# Substitutions in a minibinder against a Campylobacterales DNA-binding protein

The target is a DNA-binding protein from Campylobacterales, or possibly one domain of it. Its site is a largely helical surface with many nonpolar side chains, which a 68-residue minibinder initially meets mainly through its first two helices.

Target sequence: MEISDIFNILHNAVESQQNGKKISHKEMATRLGVSMRTYQDWRIGNSKPQVVTAIFAMLGALEEDDLVRVVKKITKKAGK

Starting binder: SMQEGLDRLGEIIARLEKEDPEKFLAIAKAMLIIVELVPGAEEEPMSKMTPEQREIFERQMKKAKAAQ

A model of the two together, with the target as the first chain:
Amino acid sequence: MEISDIFNILHNAVESQQNGKKISHKEMATRLGVSMRTYQDWRIGNSKPQVVTAIFAMLGALEEDDLVRVVKKITKKAGK
Amino acid sequence: SMQEGLDRLGEIIARLEKEDPEKFLAIAKAMLIIVELVPGAEEEPMSKMTPEQREIFERQMKKAKAAQ
């Protein structure tokens, strides 16, 4: 699985949270704090955010129960 | 390896999307937060260029804009 596939899954997850309402690449990029060009490049595999990719790979090395625990801590610390 | 970690993460979230949507959304939410909060997340390939490579690229971008 490539990092571009992961961004496509995340985009779909956001749309699902909006009852299936489409979200543009521009709006998603604004939410993530990046340019639309950067976000589009990530989705098609022209580039990748290196630090983010490394963090995702570290999350994937966890057992599922540990992964769920860690991601809930991250969300809590970010005040979300 | 990094690719093995990505493969595992992708397999977990694809399965949970169908089998346990609550866990899937918790993981997806944190992943989106990571993208938002990590400094330099929008680094593009050209940010790794030497000064000479950046100048060549910038000349090409100027030519492309002038042709619009």
């Amino acid at each position: 699985m490539e990092i571009s596939d992961i961004f496509n899954i995340l985009h779909n997850a956001v749309e699902s949270q909006q009852n299936g309402k489409k979200i543009s690449h521009k709006e998603m990029a604004t939410r993530l704090g990046v340019s639309m060009r950067t976000y589009q490049d990530w989705r098609i595999g022209n580039s990748k955010p290196q630090v983010v990719t490394a963090i995702f790979a570290m999350l994937g090395a966890l057992e599922e129960d540990d992964l769920v625990r860690v991601v809930k801590k991250i969300t809590k610390k970010a005040g979300k | 390896s990094m690719q093995e970690g990505l493969d595992r993460l992708g397999e977990i979230i694809a399965r949970l999307e169908k089998e346990d949507p609550e866990k899937f959304l918790a993981i997806a939410k944190a992943m989106l937060i990571i993208v938002e909060l990590v400094p330099g997340a929008e680094e593009e390939p050209m940010s790794k260029m030497t000064p000479e490579q950046r100048e060549i690229f910038e000349r090409q971008m100027k030519k492309a804009k002038a042709a619009q």

All structures and binding outcomes here are computed rather than measured. Each design makes one substitution in the template, the best binder so far, and replaces it only if predicted to bind better.

## Design 1: M2H

Binder Met2, in helix 1, packs against target Ala54 and Ala57. Is M2H positive, negative or null for predicted affinity?

Result: Null, most likely. Histidine rests on the same two alanines, so its ring seems an adequate stand-in.

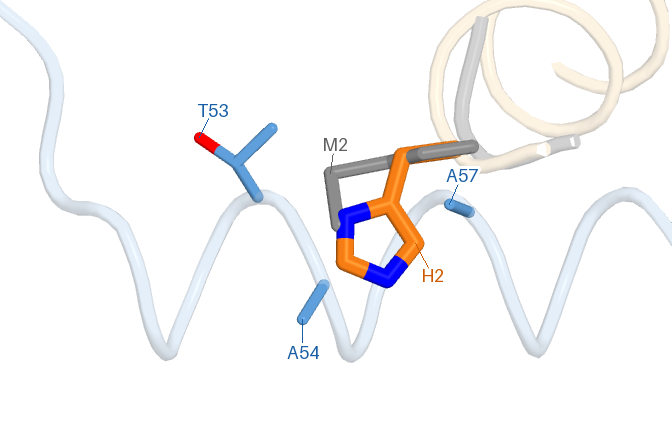
M2H near target Thr53, Ala54 and Ala57, with the old side chain gray, the new one orange and target residues blue. Only one of the repeated predictions is pictured each time, with dashes for its possible hydrogen bonds; a bond that most other predictions lack is treated as absent in the text.

## Design 2: M2Q

The template still has Met2 on target Ala54 and Ala57. Does M2Q raise predicted binding?

Result: It does, and this design becomes the template. Gln2 packs only on Ala57. A flexible polar side chain may suit this end of the helix, but the contacts do not explain the gain.

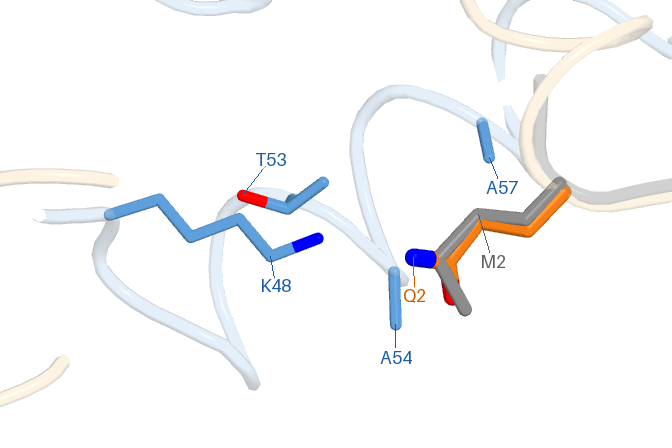
M2Q beside target Lys48, Thr53, Ala54 and Ala57.

## Design 3: K29E

Binder Lys29, in helix 2, lies against target Thr75. Should you expect K29E to leave binding intact, or change it?

Result: Leave it intact, by prediction. Glutamate keeps the Thr75 contact, which suggests that charge matters little to it.

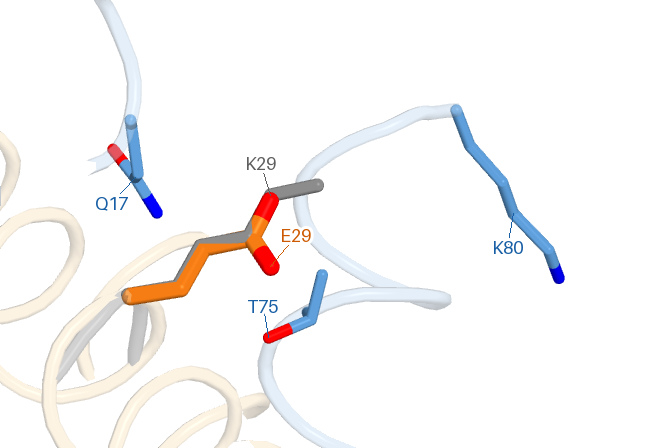
K29E with target Gln17, Thr75 and Lys80.

## Design 4: I27F

Binder Ile27, in helix 2, packs on target Leu67. What happens to predicted binding with I27F?

Result: It gets much weaker. Phe27 reaches target Leu67 and Val71, but binder Leu16 loses target Glu64, and binder Lys23 loses target Val68. The rigid ring probably crowds the helices and displaces its neighbors.

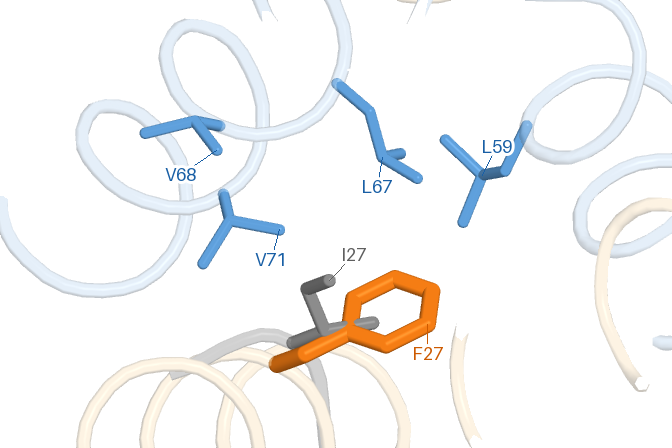
I27F among target Leu59, Leu67, Val68 and Val71.

## Design 5: E36M

Binder Glu36, in helix 2, only grazes target Arg31, Leu32 and Lys80. Is E36M positive, negative or null for predicted affinity?

Result: Null, most likely. Met36 packs on target Arg31 and Leu32, while binder Arg59 comes near the like-charged target Lys77. Better packing and poorer electrostatics may cancel.

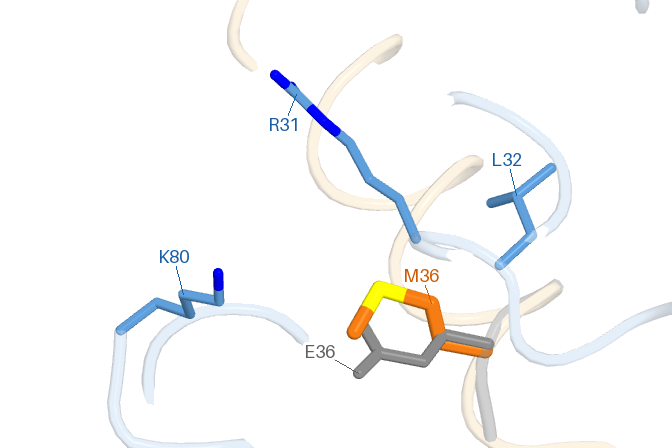
E36M near target Arg31, Leu32 and Lys80.

## Design 6: L9I

Binder Leu9, in helix 1, sits against target Phe56 and Gly60. Does L9I raise predicted binding?

Result: It doesn't; modelled binding is flat. Ile9 contacts target Phe56, Leu59 and Leu67, while binder Leu6 loses Phe56. This hydrophobic patch apparently accepts either isomer.

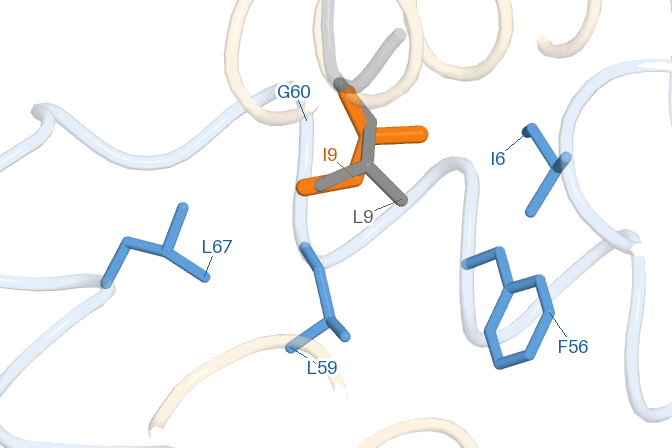
L9I with target Ile6, Phe56, Leu59, Gly60 and Leu67.

## Design 7: A26G

Binder Ala26, in helix 2, makes only faint contact with target Val71 and Lys72. Should you expect A26G to leave binding intact, or change it?

Result: Leave it intact, by prediction. Gly26 still skims Val71, and the lost methyl group probably contributed little.

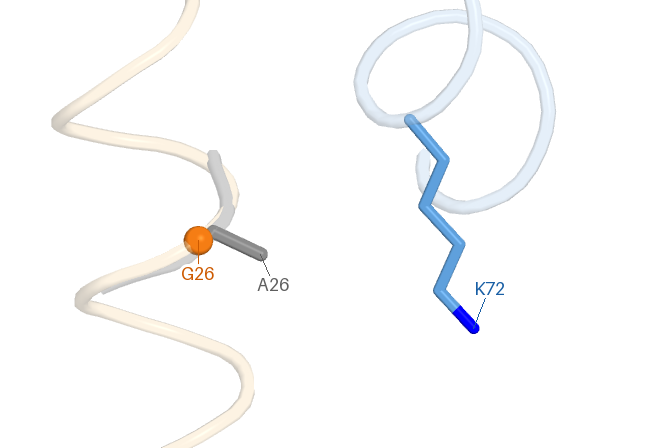
A26G next to target Lys72.

## Design 8: I33V

Binder Ile33, in helix 2, packs against target Thr75, Ala78 and Lys80. What happens to predicted binding with I33V?

Result: It is roughly unchanged. Val33 keeps only Lys80, and binder Glu36 settles on target Leu32. Packing near the target's C-terminus seems forgiving of a small trim.

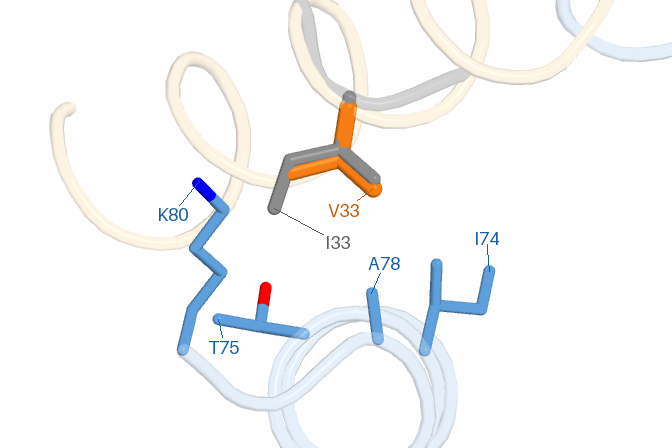
I33V beside target Ile74, Thr75, Ala78 and Lys80.

## Design 9: R8Q

Binder Arg8, in helix 1, lies on target Gly60 and hydrogen-bonds to the backbone of Gly60 and Ala61. Is R8Q positive, negative or null for predicted affinity?

Result: Null, most likely. Gln8 stays on Gly60 without the hydrogen bonds. These may be worth little on balance, since water can satisfy the same backbone groups.

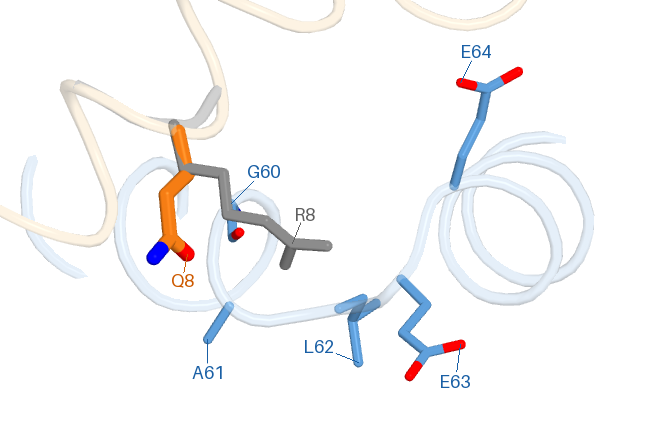
R8Q along target Gly60, Ala61, Leu62, Glu63 and Glu64.

## Design 10: E36G

The template retains Glu36, in loose contact with target Arg31, Leu32 and Lys80. Does E36G raise predicted binding?

Result: It doesn't; it lowers it in the model. Gly36 merely brushes target Leu32. Glutamate and methionine may both benefit from their long reach, which glycine lacks. Glycine could also loosen the end of the helix.

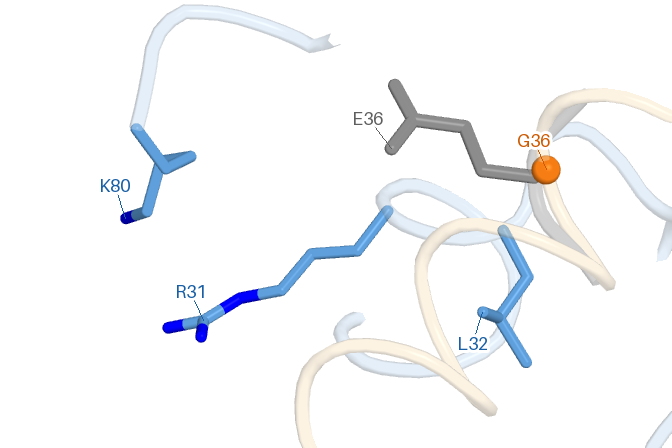
E36G near target Arg31, Leu32 and Lys80.

## Design 11: I27W

Binder Ile27 rests on target Leu67. Should you expect I27W to leave binding intact, or change it?

Result: Change it, much for the worse, by prediction. Trp27 touches target Leu67 and Val71, and binder Leu16 again leaves target Glu64. Both aromatic substitutions fare badly despite adding contacts, which points to limited room here.

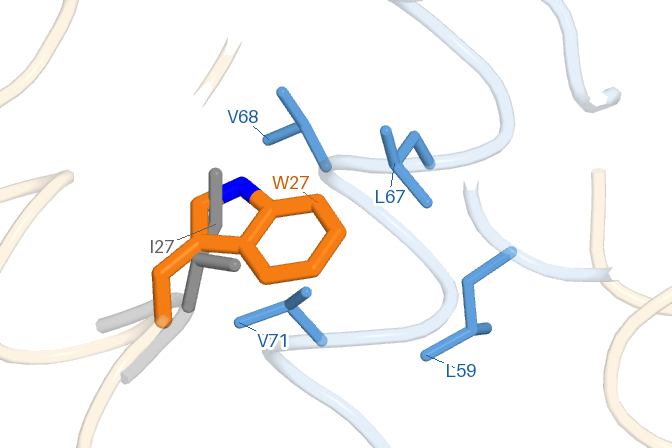
I27W among target Leu59, Leu67, Val68 and Val71.

## Design 12: A26S

Binder Ala26 sits at the edge of contact with target Val71 and Lys72. What happens to predicted binding with A26S?

Result: Very little. Ser26 only brushes Val71, as glycine does. This position seems indifferent to which small residue fills it.

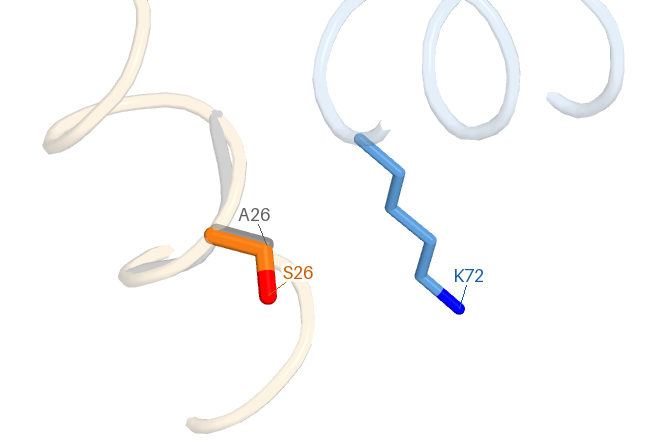
A26S next to target Lys72.

## Design 13: D7G

Binder Asp7, in helix 1, hydrogen-bonds to the backbone of target Met1. Is D7G positive, negative or null for predicted affinity?

Result: Null, most likely. Gly7 hardly reaches Met1, and binder Gln3 loses its own hydrogen bond there, while binder Leu9 gains target Leu67. Chain ends are often mobile, so bonds to this one may add little.

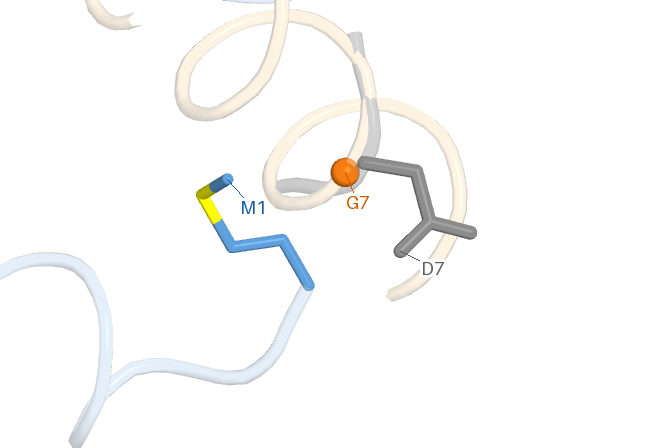
D7G beside target Met1.

## Design 14: I34A

Binder Ile34, in helix 2, packs against target Ile55, Phe56 and Ile74. Does I34A raise predicted binding?

Result: It doesn't; modelled binding falls. Ala34 retains only a glancing contact with Ile55. It probably leaves a hydrophobic pocket underfilled, which new contacts elsewhere, such as binder Val35 on target Val52, do not offset.

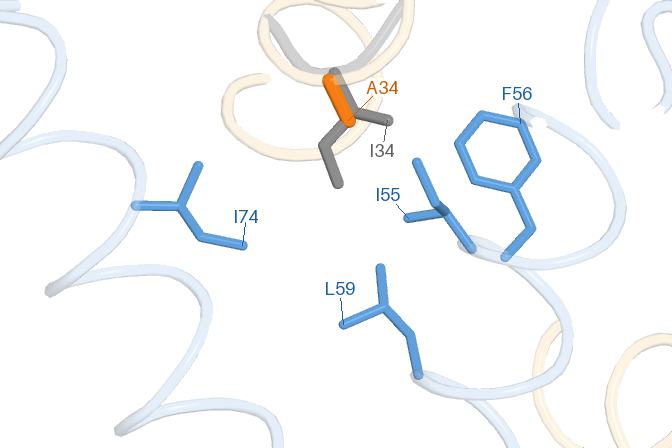
I34A with target Ile55, Phe56, Leu59 and Ile74.

## Design 15: E36L

Binder Glu36 lightly touches target Arg31, Leu32 and Lys80. Should you expect E36L to leave binding intact, or change it?

Result: Change it, for the worse, by prediction. Leu36 has no consistent contact with the target. Since methionine is tolerated, losing the charge is unlikely to be the whole cause. Branched leucine, like glycine, may lack the reach.

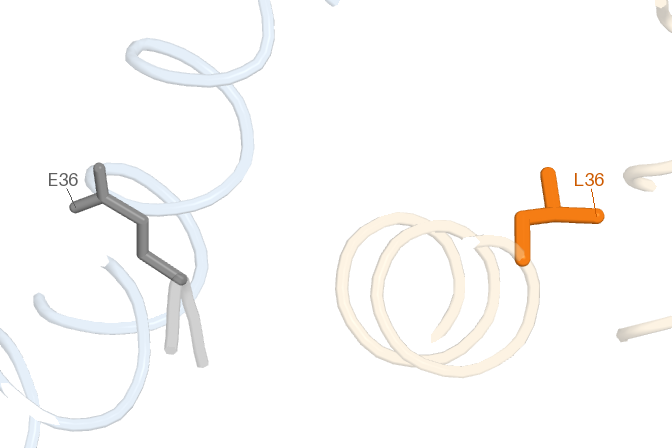
E36L, with the old binder overlaid on the new pose and no target residue near enough to draw.

## Design 16: I13Y

Binder Ile13, in helix 1, packs on target Ile9. What happens to predicted binding with I13Y?

Result: It gets much weaker. Tyr13 still meets target Ile9, but binder Leu6 loses target Thr53 and binder Leu16 loses target Glu64, while helix 2 gains contacts. The bulky ring may push helix 1 out of position.

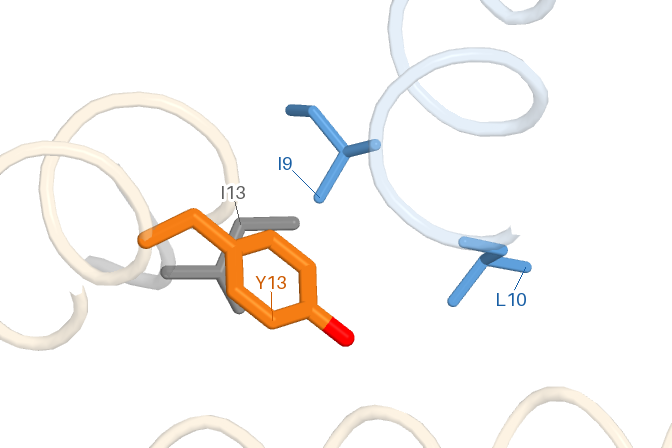
I13Y against target Ile9 and Leu10.

## Design 17: L32V

Binder Leu32, in helix 2, packs on target Leu10 and Val14. Is L32V positive, negative or null for predicted affinity?

Result: Positive, most likely, and this design becomes the template. Val32 makes no lasting target contact, and the binder shifts its pose. Binder Gln2 now hydrogen-bonds to the backbone of target Leu32, binder Ile27 gains target Val71, and binder Ile34 gains target Val52. The hydrogen bonds to target Met1 disappear, as does the contact of binder Leu6 with target Thr53. The smaller side chain may let the binder settle into a better overall fit.

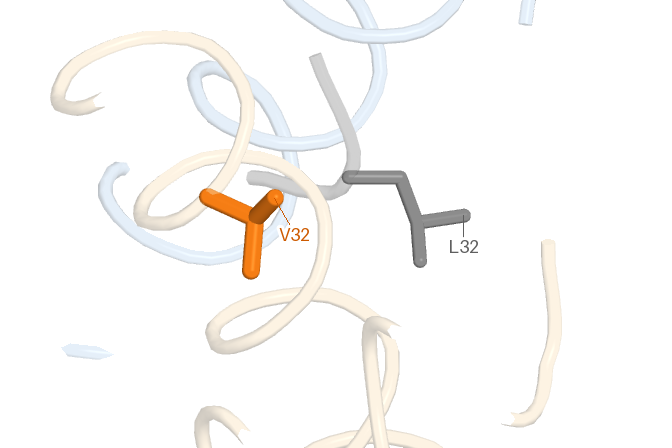
L32V, with the old binder overlaid on the new pose and no target residue near enough to draw.

## The final design: M2Q+L32V

The best design carries M2Q+L32V. It is predicted to bind far better than the starting binder, with a confidently modelled interface.

Final binder: SQQEGLDRLGEIIARLEKEDPEKFLAIAKAMVIIVELVPGAEEEPMSKMTPEQREIFERQMKKAKAAQ

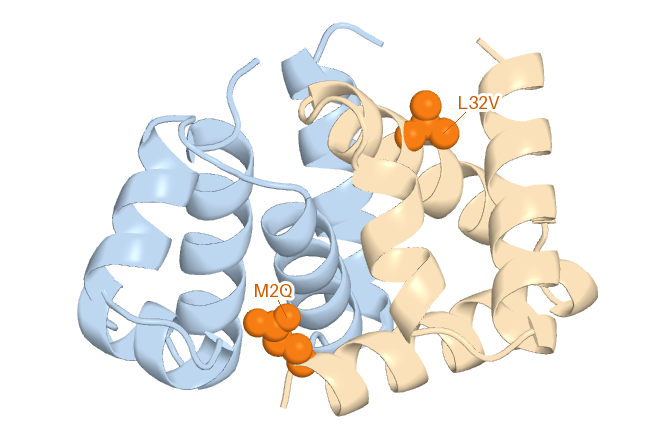
The final complex, with the target pale blue, the binder pale orange and the substituted side chains as orange spheres.

## What this target wants from a binder

The predictions favor a hydrophobic face centered on target Phe56, which binder Leu6, Leu9, Met31, Ile34, Val35, Pro45 and Phe57 all touch in the final model. Binder Ile12, Ile27 and Ala30 extend that face across target Leu67, Val71 and Ile74, while binder Leu37 and Val38 meet the target's N-terminus. Polar contacts include binder Arg15 with target Glu64 and binder Glu44 with target Thr53. Many of these positions are untested by substitution.

Among the tested binder positions, the predictions favor medium aliphatic side chains: isoleucine at 13, 27 and 34, and leucine or isoleucine at 9. They prefer glutamine at 2, the smaller valine at 32, and a long, unbranched glutamate or methionine at 36. Positions 7, 8, 26, 29 and 33 tolerate the substitutions tried, without gaining from them.

The largest predicted losses come from aromatic rings at 13 and 27, so avoid those first. The predictions also disfavor alanine at 34 and glycine or leucine at 36. Overall, they appear to reward side chains sized to fit the surface more than extra contacts at any one position.